The target is a bacterial Transposase Tn5 dimerisation domain-containing protein: MVAWRVMFLTMQSRAVPDMPSDVLLELEEWQALYCHHHQTKTPPPQPPTLAVAVRMIGRLGGFIGRKSDGHPGSTVIWRGLQRLQDLAAAWRLWRGA

The starting nanobody, numbered sequentially along its chain, is: QVQLQESGGGSVQAGGSLTLSCAASGYGFILVAAGWFRQAPGKENEGVAAIVIGLDITTYADSVKGRFTISRDNAKDTVYLRMNSLKPEDTAIYYCASAFRSISTGTYYYYWGQGTQVTVSS

Modelled complex:
């Protein structure tokens, strides 16, 4: 479904970590992601970076993010993106009613 | 296709309770999120409560927090809004809104109901 997004997040978040995540994520996706992670109703004025976004997506997909050197892998990112799409759908209902 | 049916509206005295229901179903679709919205005369639409079905994440407007509860029957495509300690300012038309995902395509679709009137007398 969103296989190219998974590949991009898995590979490019390390290569261009400071790139804004809205090159890949829709507005409702990065707003919902941020607001869920930080437990807030107020989205930030700018999208998180790819490095930050991939970590949050990974956590949504079950990645613990311990102090080990690991990055979230493609399976965890794929799971996180699926959950993010549902979260963004709820966010869209909430904001755009 | 997709069906939305709101019910449970009506008139109550201040301090009373009502439970709204939204039957939201469609063959070949999965309900992934739902919410309740309200519009009082002369005011803009206001989000009241929302739920992300698979994640059990709920959100409430500050004005209803602690008084209203959104929930879902796990076995059914029905979402409920339990409204307790109702106040005259809760008087509005309440709309159910739903987000569905197509099983075959993964595409998301959004539907709104026709609304149900809630009137709270002082």
């Amino acid at each position: 479904m969103v296989a190219w997004r998974v590949m991009f997040l898995t590979m490019q978040s390390r290569a261009v970590p400071d790139m804004p995540s809205d090159v890949l994520l829709e507005l409702e996706e990065w707003q919902a992601l941020y607001c869920h992670h930080h437990q807030t109703k107020t989205p930030p004025p700018q999208p998180p970076t790819l490095a930050v976004a991939v970590r949050m997506i990974g956590r949504l997909g079950g990645f613990i993010g311990r102090k080990s050197d690991g990055h979230p892998g493609s399976t965890v990112i794929w799971r996180g993106l699926q959950r993010l799409q549902d979260l963004a759908a709820a966010w869209r209902l909430w904001r755009g009613a | 296709q997709v069906q939305l049916q709101e019910s449970g509206g009506g008139s109550v005295q201040a301090g009373g309770s009502l439970t709204l229901s939204c039957a939201a179903s469609g063959y070949g679709f999965i309900l992934v999120a739902a919410g309740w919205f309200r519009q009082a005369p002369g005011k803009e639409n206001e989000g009241v409560a929302a739920i992300v079905i698979g994640l059990d994440i709920t959100t409430y407007a500050d004005s209803v927090k602690g008084r209203f509860t959104i929930s879902r029957d796990n076995a059914k495509d029905t979402v409920y809004l339990r409204m307790n300690s109702l106040k005259p300012e809760d008087t509005a038309i309440y709309y159910c809104a739903s987000a569905f995902r197509s099983i075959s395509t993964g595409t998301y679709y959004y539907y709104w109901g026709q609304g149900t009137q809630v009137t709270v007398s002082s």

All structures and outcomes here are computed rather than measured, with each effect drawn from a comparison of predicted interfaces.

The first round changes binder Val32 to Thr in CDR1 and Leu55 to Thr in CDR2. By the model's reckoning, the variant is a weaker binder than the parent sequence. Val32 lies against target Asp86 and Leu55 against target Arg83. Both substitutions make a greasy side chain more polar, but the variant has no reliable placement, so the cause is unclear. Neither is kept.

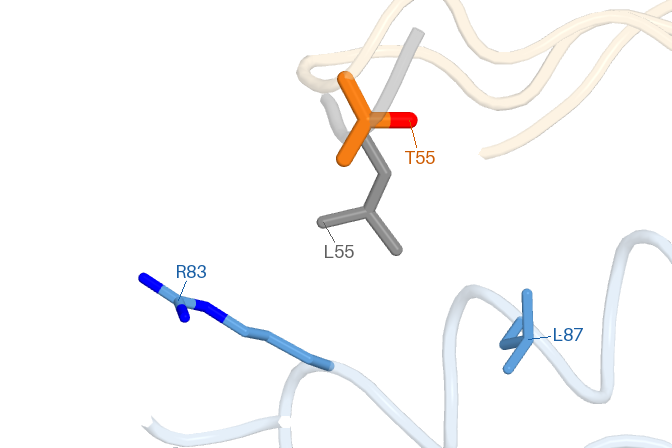
Leu55 to Thr near target Arg83 and Leu87, overlaid on the parent's pose, with the old side chain gray, the new one orange and target residues blue. Dashes in these pictures mark polar contacts in a single prediction; the text counts only contacts that most of the models share.

Round two combines Gly54 to Ser and Leu55 to Thr in CDR2 with Ala99 to Val and Tyr110 to Gln in CDR3. The predicted hold on the target is firmer. Where glycine made no lasting contact, Ser54 hydrogen-bonds to target Asp86, and Thr55 still meets target Arg83. Val99 reaches target Ala89 as well as Leu93, while Gln110 keeps Leu93 but gives up Ala89 and Arg92. Binder Ile57 also picks up target Leu87, and binder Tyr108 settles against Asp86. The new hydrogen bond and fuller packing are plausible reasons, though neither is isolated. All four substitutions enter the parent sequence.

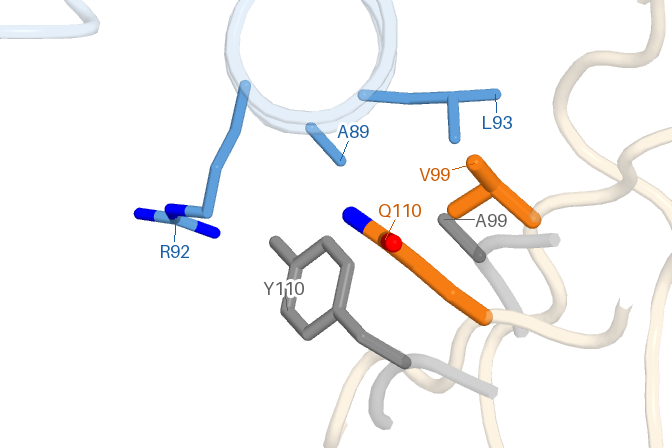
Tyr110 to Gln and Ala99 to Val beside target Ala89, Arg92 and Leu93.

Next come Ala33 to Val in CDR1, Ala50 to Gly and Ser54 to Tyr in CDR2, and Val99 to Gln. The predicted affinity is much lower, and the set is dropped. In the parent, Ala33 touches target Ala90 and Ala50 touches target Trp94. The model cannot dock the variant convincingly. Removing that methyl from Trp94, crowding Asp86 with a ring or bringing an amide to Leu93 could each contribute.

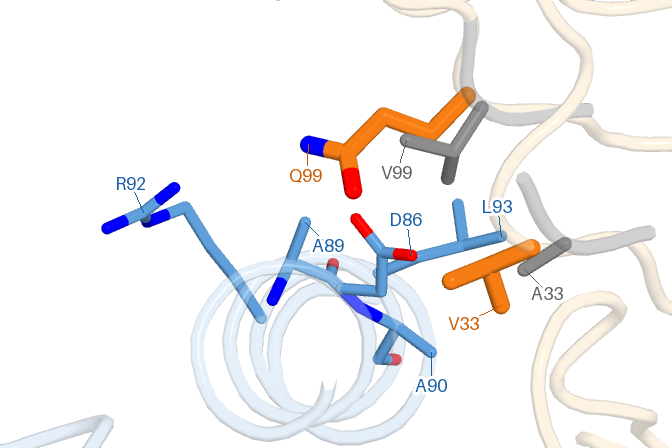
Val99 to Gln and Ala33 to Val, overlaid on the parent's pose near target Ala89, Ala90 and Leu93.

Round four tries Val52 to Asp, Ser54 to Tyr and Thr59 to Ser in CDR2, with Val99 to Ile. The model makes this a far weaker binder, with no dependable pose, so the parent stands. Val52 normally rests on target Asp86 and Leu87, and Thr59 on target Trp94. An aspartate at 52 would face a like charge and a hydrophobic neighbour, which looks unfavorable, but the other substitutions cloud the verdict.

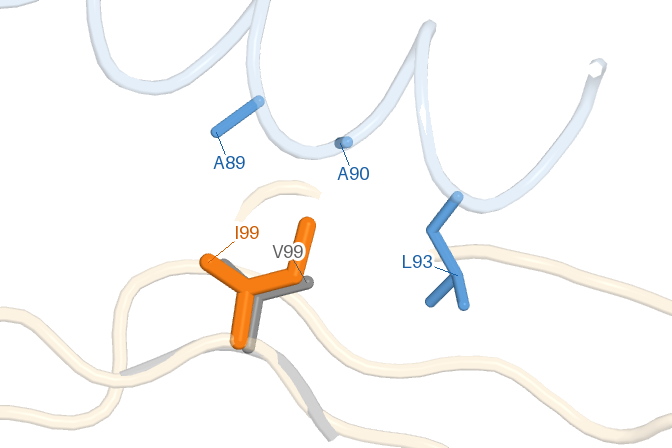
Val99 to Ile, overlaid on the parent's pose near target Ala89, Ala90 and Leu93.

Round five takes Ala33 to Val, Thr55 to Ile and, in CDR3, Tyr109 to Ser and Gln110 to Tyr. The modelled hold is neither firmer nor looser. Val33 extends from target Ala90 to Ala89, Ile55 stays on Arg83, and position 109 has no stable contact either way. Tyr110 keeps target Leu93, regains Arg92 and hydrogen-bonds to the Ala89 backbone. However, binder Ile57 loses Leu87 and Tyr108 loses its packing against Asp86, so gains and losses may cancel. The parent is unchanged.

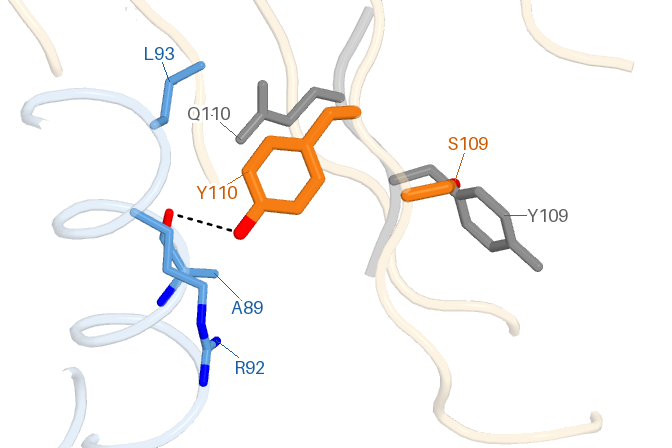
Gln110 to Tyr and Tyr109 to Ser, with target Ala89, Arg92 and Leu93.

Round six brings Ser54 to Pro, Thr55 to Ser, Val99 to Phe and, also in CDR3, Tyr108 to Ser. Computed affinity falls sharply, and none is retained. The parent's Tyr108 lies across target Gln85, Asp86 and Ala89, hydrogen-bonding to Asp86. Serine probably cannot span that distance, and proline at 54 has no hydroxyl to offer the same aspartate. With no credible pose, these remain inferences.

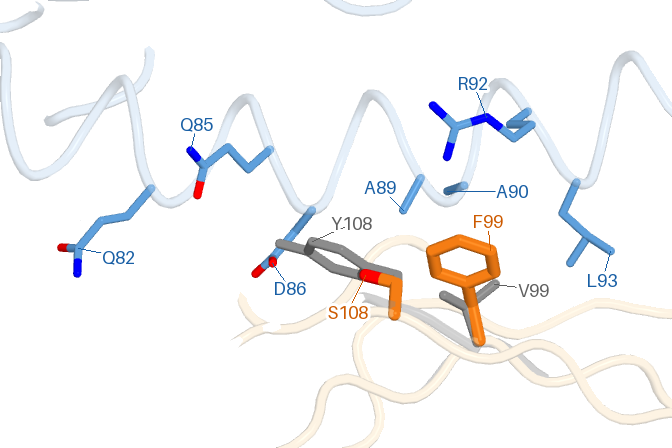
Tyr108 to Ser and Val99 to Phe, overlaid on the parent's pose near target Gln85, Asp86, Ala89 and Leu93.

In round seven, Ala33 to Val is joined by Ile53 to Phe and Thr58 to Ile in CDR2, and Ser104 to Arg in CDR3. By the model's reckoning this is a stronger binder, and it becomes the parent sequence. Val33 sits on target Ala90, as alanine did. The other substituted positions make no sustained target contact before or after, and binder Tyr108 loses its packing against Asp86 while keeping the hydrogen bond. The contacts do not explain the gain.

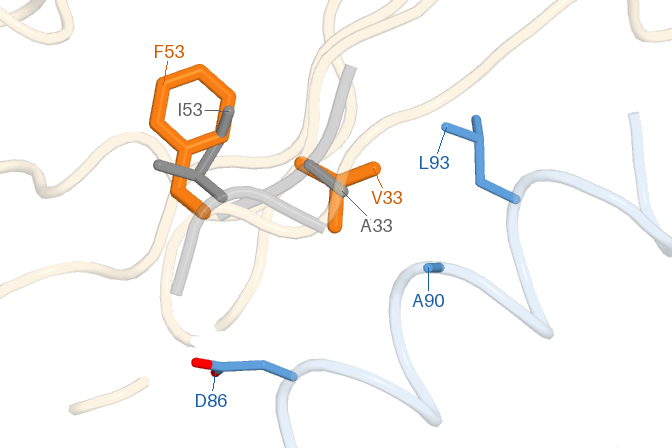
Ala33 to Val and Ile53 to Phe, with target Asp86, Ala90 and Leu93.

Round eight stays within CDR2: Val52 to His, Ser54 to Tyr, Thr55 to Leu and Ile57 to Ser. The predicted hold is far looser, and the variant is discarded. In the parent, 52 and 54 meet target Asp86, 55 meets Arg83, and 57 lies against His36 and Leu87. No trustworthy pose emerges, perhaps because two rings are too bulky for the space around Asp86.

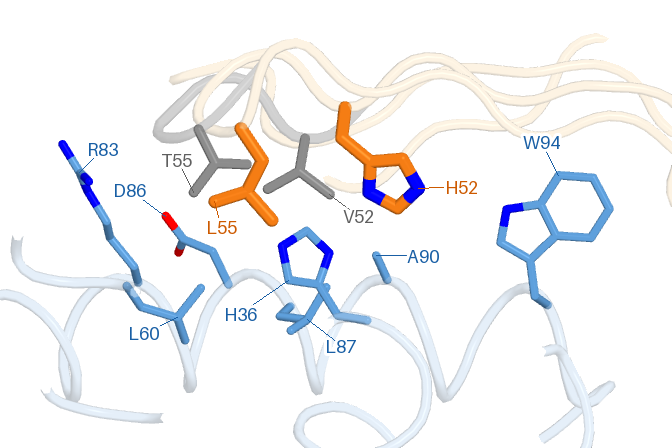
Thr55 to Leu and Val52 to His among target Arg83, Asp86, Leu87 and Ala90.

Round nine pairs Ile57 to Leu with Tyr108 to Leu. The predicted affinity is lower, so the parent remains. Leu57 keeps target His36 and Leu87, binder Val52 and Thr55 gain Leu87, and Val99 shifts from target Leu93 to Ala89. Leu108, though, only grazes Gln85 and Ala89 and cannot hydrogen-bond to Asp86. That looks the likelier cost.

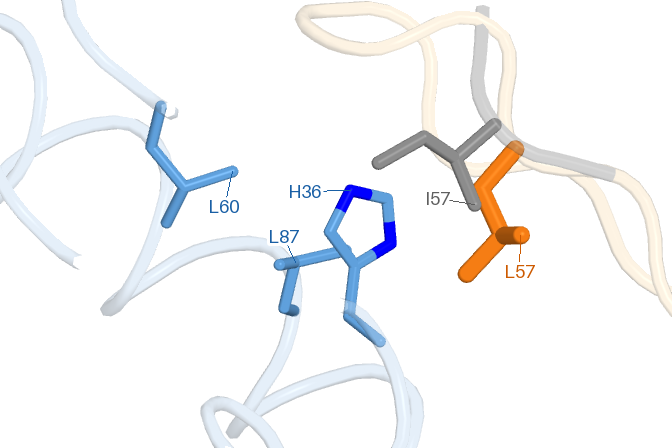
Ile57 to Leu beside target His36, Leu60 and Leu87.

Round ten changes Ser54 to Glu and Tyr108 to Phe. The model rates this a weaker binder, and it is set aside. Phe108 preserves the packing against target Gln85 and Ala89 but lacks the hydroxyl for Asp86. Glu54 hardly reaches Asp86 and brings a like charge. Both hydroxyl bonds to the aspartate disappear together, suggesting that they matter without showing which matters more.

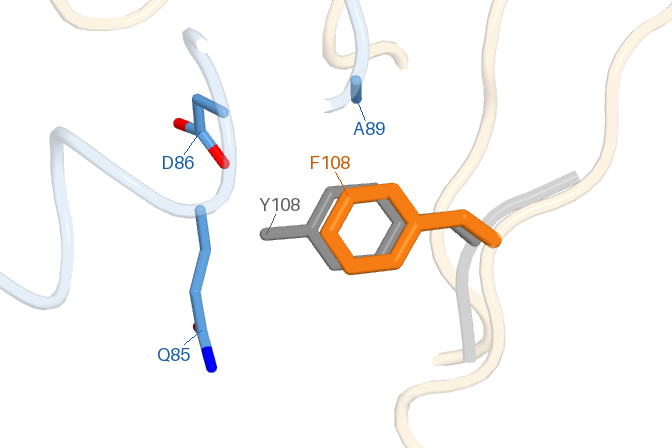
Tyr108 to Phe against target Gln85, Asp86 and Ala89.

Round eleven makes Ser54 to Thr, Thr55 to Tyr, Tyr108 to Leu and, in CDR3, Arg101 to Asn. The computed hold is much looser, and the parent stays. Arg101 only brushes target Asp86 in this parent, but asparagine removes a complementary charge just as leucine removes the Tyr108 hydrogen bond. Thr54 retains a hydroxyl, yet the variant's placement is too uncertain to say whether it is used.

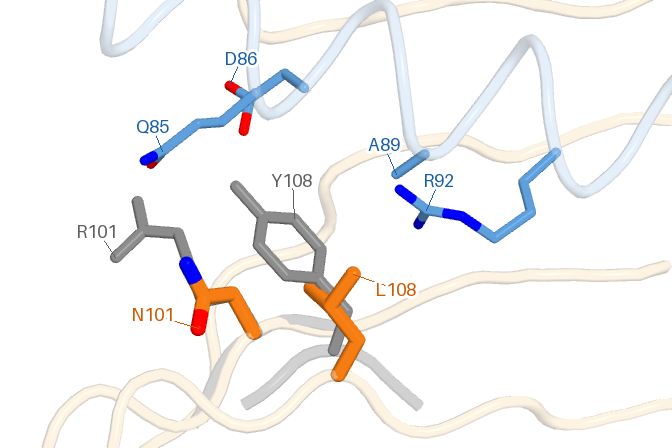
Tyr108 to Leu and Arg101 to Asn, overlaid on the parent's pose near target Gln85, Asp86 and Ala89.

Round twelve tests Val32 to Gln, Ser54 to Trp, Val99 to Phe and Gln110 to Thr. The expected affinity is far lower, and nothing carries forward. In the parent, 32 and 54 contact target Asp86, while 99 and 110 contact Leu93. The model finds no settled arrangement, possibly because large aromatics replace compact side chains at both sites.

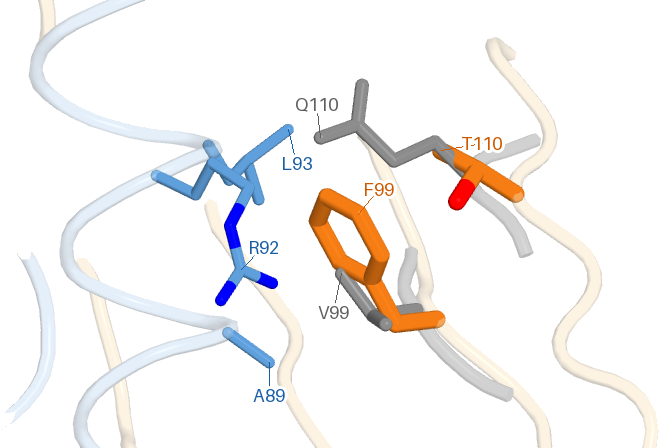
Val99 to Phe and Gln110 to Thr, overlaid on the parent's pose near target Ala89, Arg92 and Leu93.

Round thirteen combines Val52 to His, Thr55 to Met, Ile57 to Asn and Gln110 to Phe. This is predicted to be a much weaker binder and is not kept. The substitutions alter the residues facing target Asp86, Arg83, His36, Leu87 and Leu93, and no reliable pose results. Tyrosine was accommodated at 110 earlier, so suspicion falls more on the CDR2 changes, including the bulky histidine.

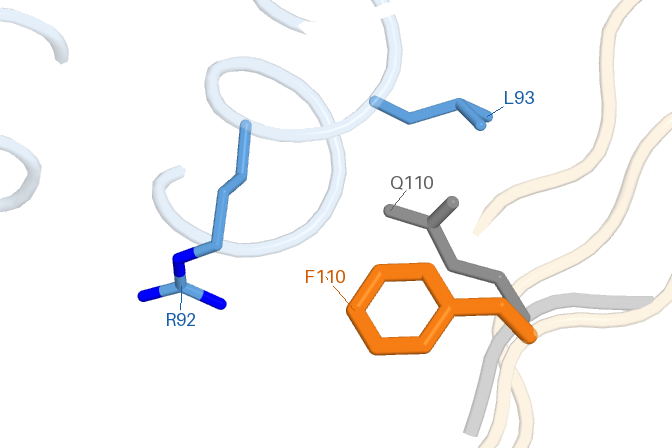
Gln110 to Phe, overlaid on the parent's pose near target Arg92 and Leu93.

Round fourteen pairs Ile57 to Leu with Tyr108 to Pro. The modelled hold is far looser, leaving the parent in place. Leu57 again contacts target His36 and Leu87, with the same additional contacts from binder Val52, Thr55 and Val99 as in round nine. Pro108 loses Gln85, Asp86 and Ala89 altogether. The two variants differ only at 108, so proline appears worse there than leucine, perhaps through both lost contact and a constrained backbone.

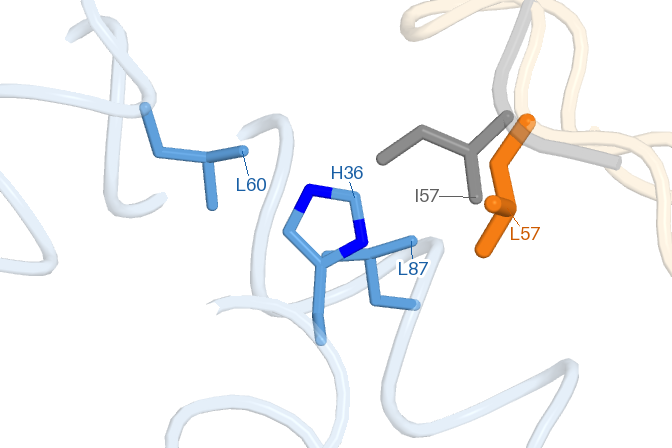
Ile57 to Leu with target His36, Leu60 and Leu87.

Round fifteen changes Val32 to Thr and Ile57 to Ser. The predicted affinity is higher, and both join the parent sequence. Thr32 rests against target Asp86 as valine did, while Ser57 only skims His36 and Leu87. Binder Val52 and Thr55 now reach Leu87 and Tyr108 regains its packing against Asp86, although framework Trp112 loses target Ala97. A smaller residue at 57 may let the loop settle, but Leu57 produced the same Leu87 contacts without a gain, and a more polar neighbour for Asp86 could equally help.

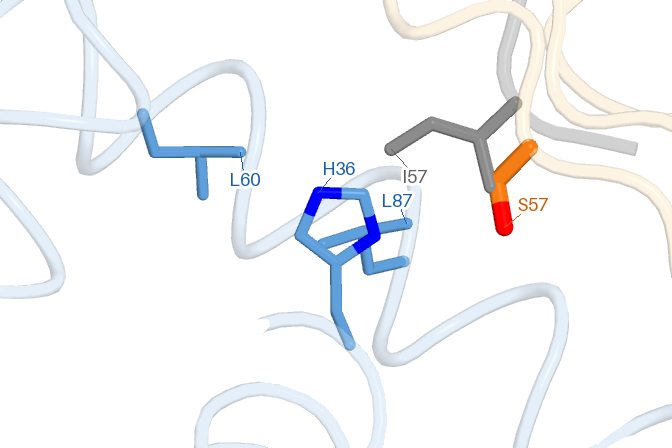
Ile57 to Ser beside target His36, Leu60 and Leu87.

Round sixteen tries Ala50 to Gly, Ser57 to Thr, Arg101 to Ser and Tyr108 to Asn. By the model's reckoning, the variant is far weaker and is dropped. Thr57 gains packing and a hydrogen bond with target His36, binder Val99 reaches Ala89, and Trp112 recovers target Ala97. But Gly50 scarcely meets Trp94, Ser101 loses the salt bridge that Arg101 makes to Asp86 in this parent, and Asn108 leaves Asp86, keeping only slight contact with Gln85 and Ala89. These losses apparently outweigh the gains.

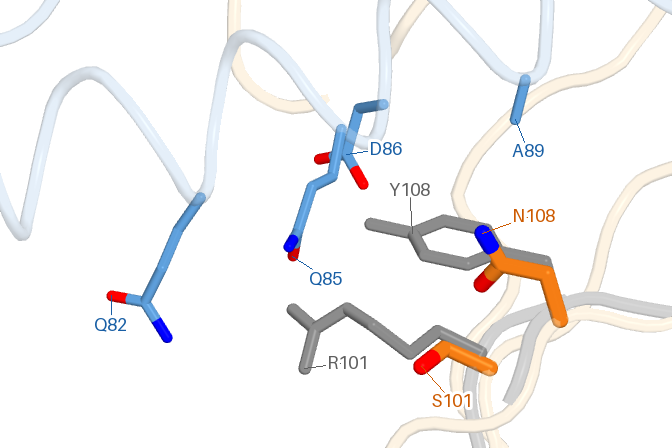
Tyr108 to Asn and Arg101 to Ser near target Gln82, Gln85, Asp86 and Ala89.

The best design is the one from round fifteen, predicted to bind far better than the start, with a moderately confident interface. It carries Thr32, Val33, Phe53, Ser54, Thr55, Ser57, Ile58, Val99, Arg104 and Gln110.

Its sequence is: QVQLQESGGGSVQAGGSLTLSCAASGYGFILTVAGWFRQAPGKENEGVAAIVFSTDSITYADSVKGRFTISRDNAKDTVYLRMNSLKPEDTAIYYCASVFRSIRTGTYYQYWGQGTQVTVSS

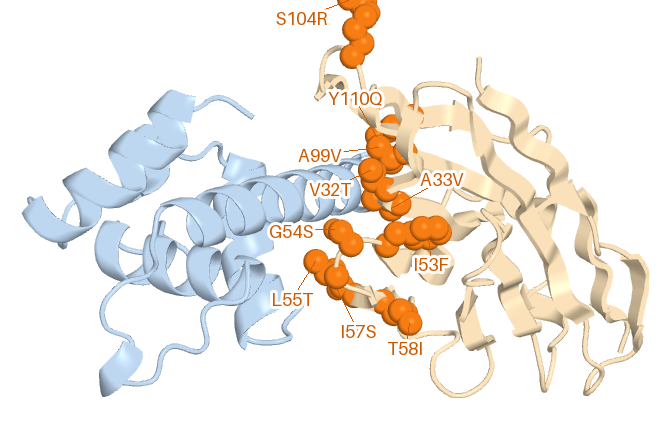
The whole final complex, with the target pale blue, the binder pale orange and side chains that differ from the start as orange spheres.

The predictions favor a binder that surrounds target Asp86 with complementary partners: a small hydroxyl at 54, a positive charge at 101 and a tyrosine at 108, whose ring also covers target Gln85 and Ala89. Compact Thr32 and Val52 complete that site. Further along the helical surface, they favor nonpolar contact, with binder Val33 on target Ala90, Ala50 and Thr59 on Trp94, Val99 and Trp112 on Leu93, and framework Phe37 across both Leu93 and Trp94. At the edge, binder Tyr60 and Asp62 engage target Lys41 through a backbone hydrogen bond and a salt bridge, although binder Lys65 leaves a like charge nearby. Positions 55, 57 and 110 seem more tolerant.

The modelled results argue against acidic side chains facing Asp86, bulky rings at 52, 54 or 99, glycine at 50 and replacing Tyr108. Because substitutions always came in groups, these are recurring patterns rather than isolated effects.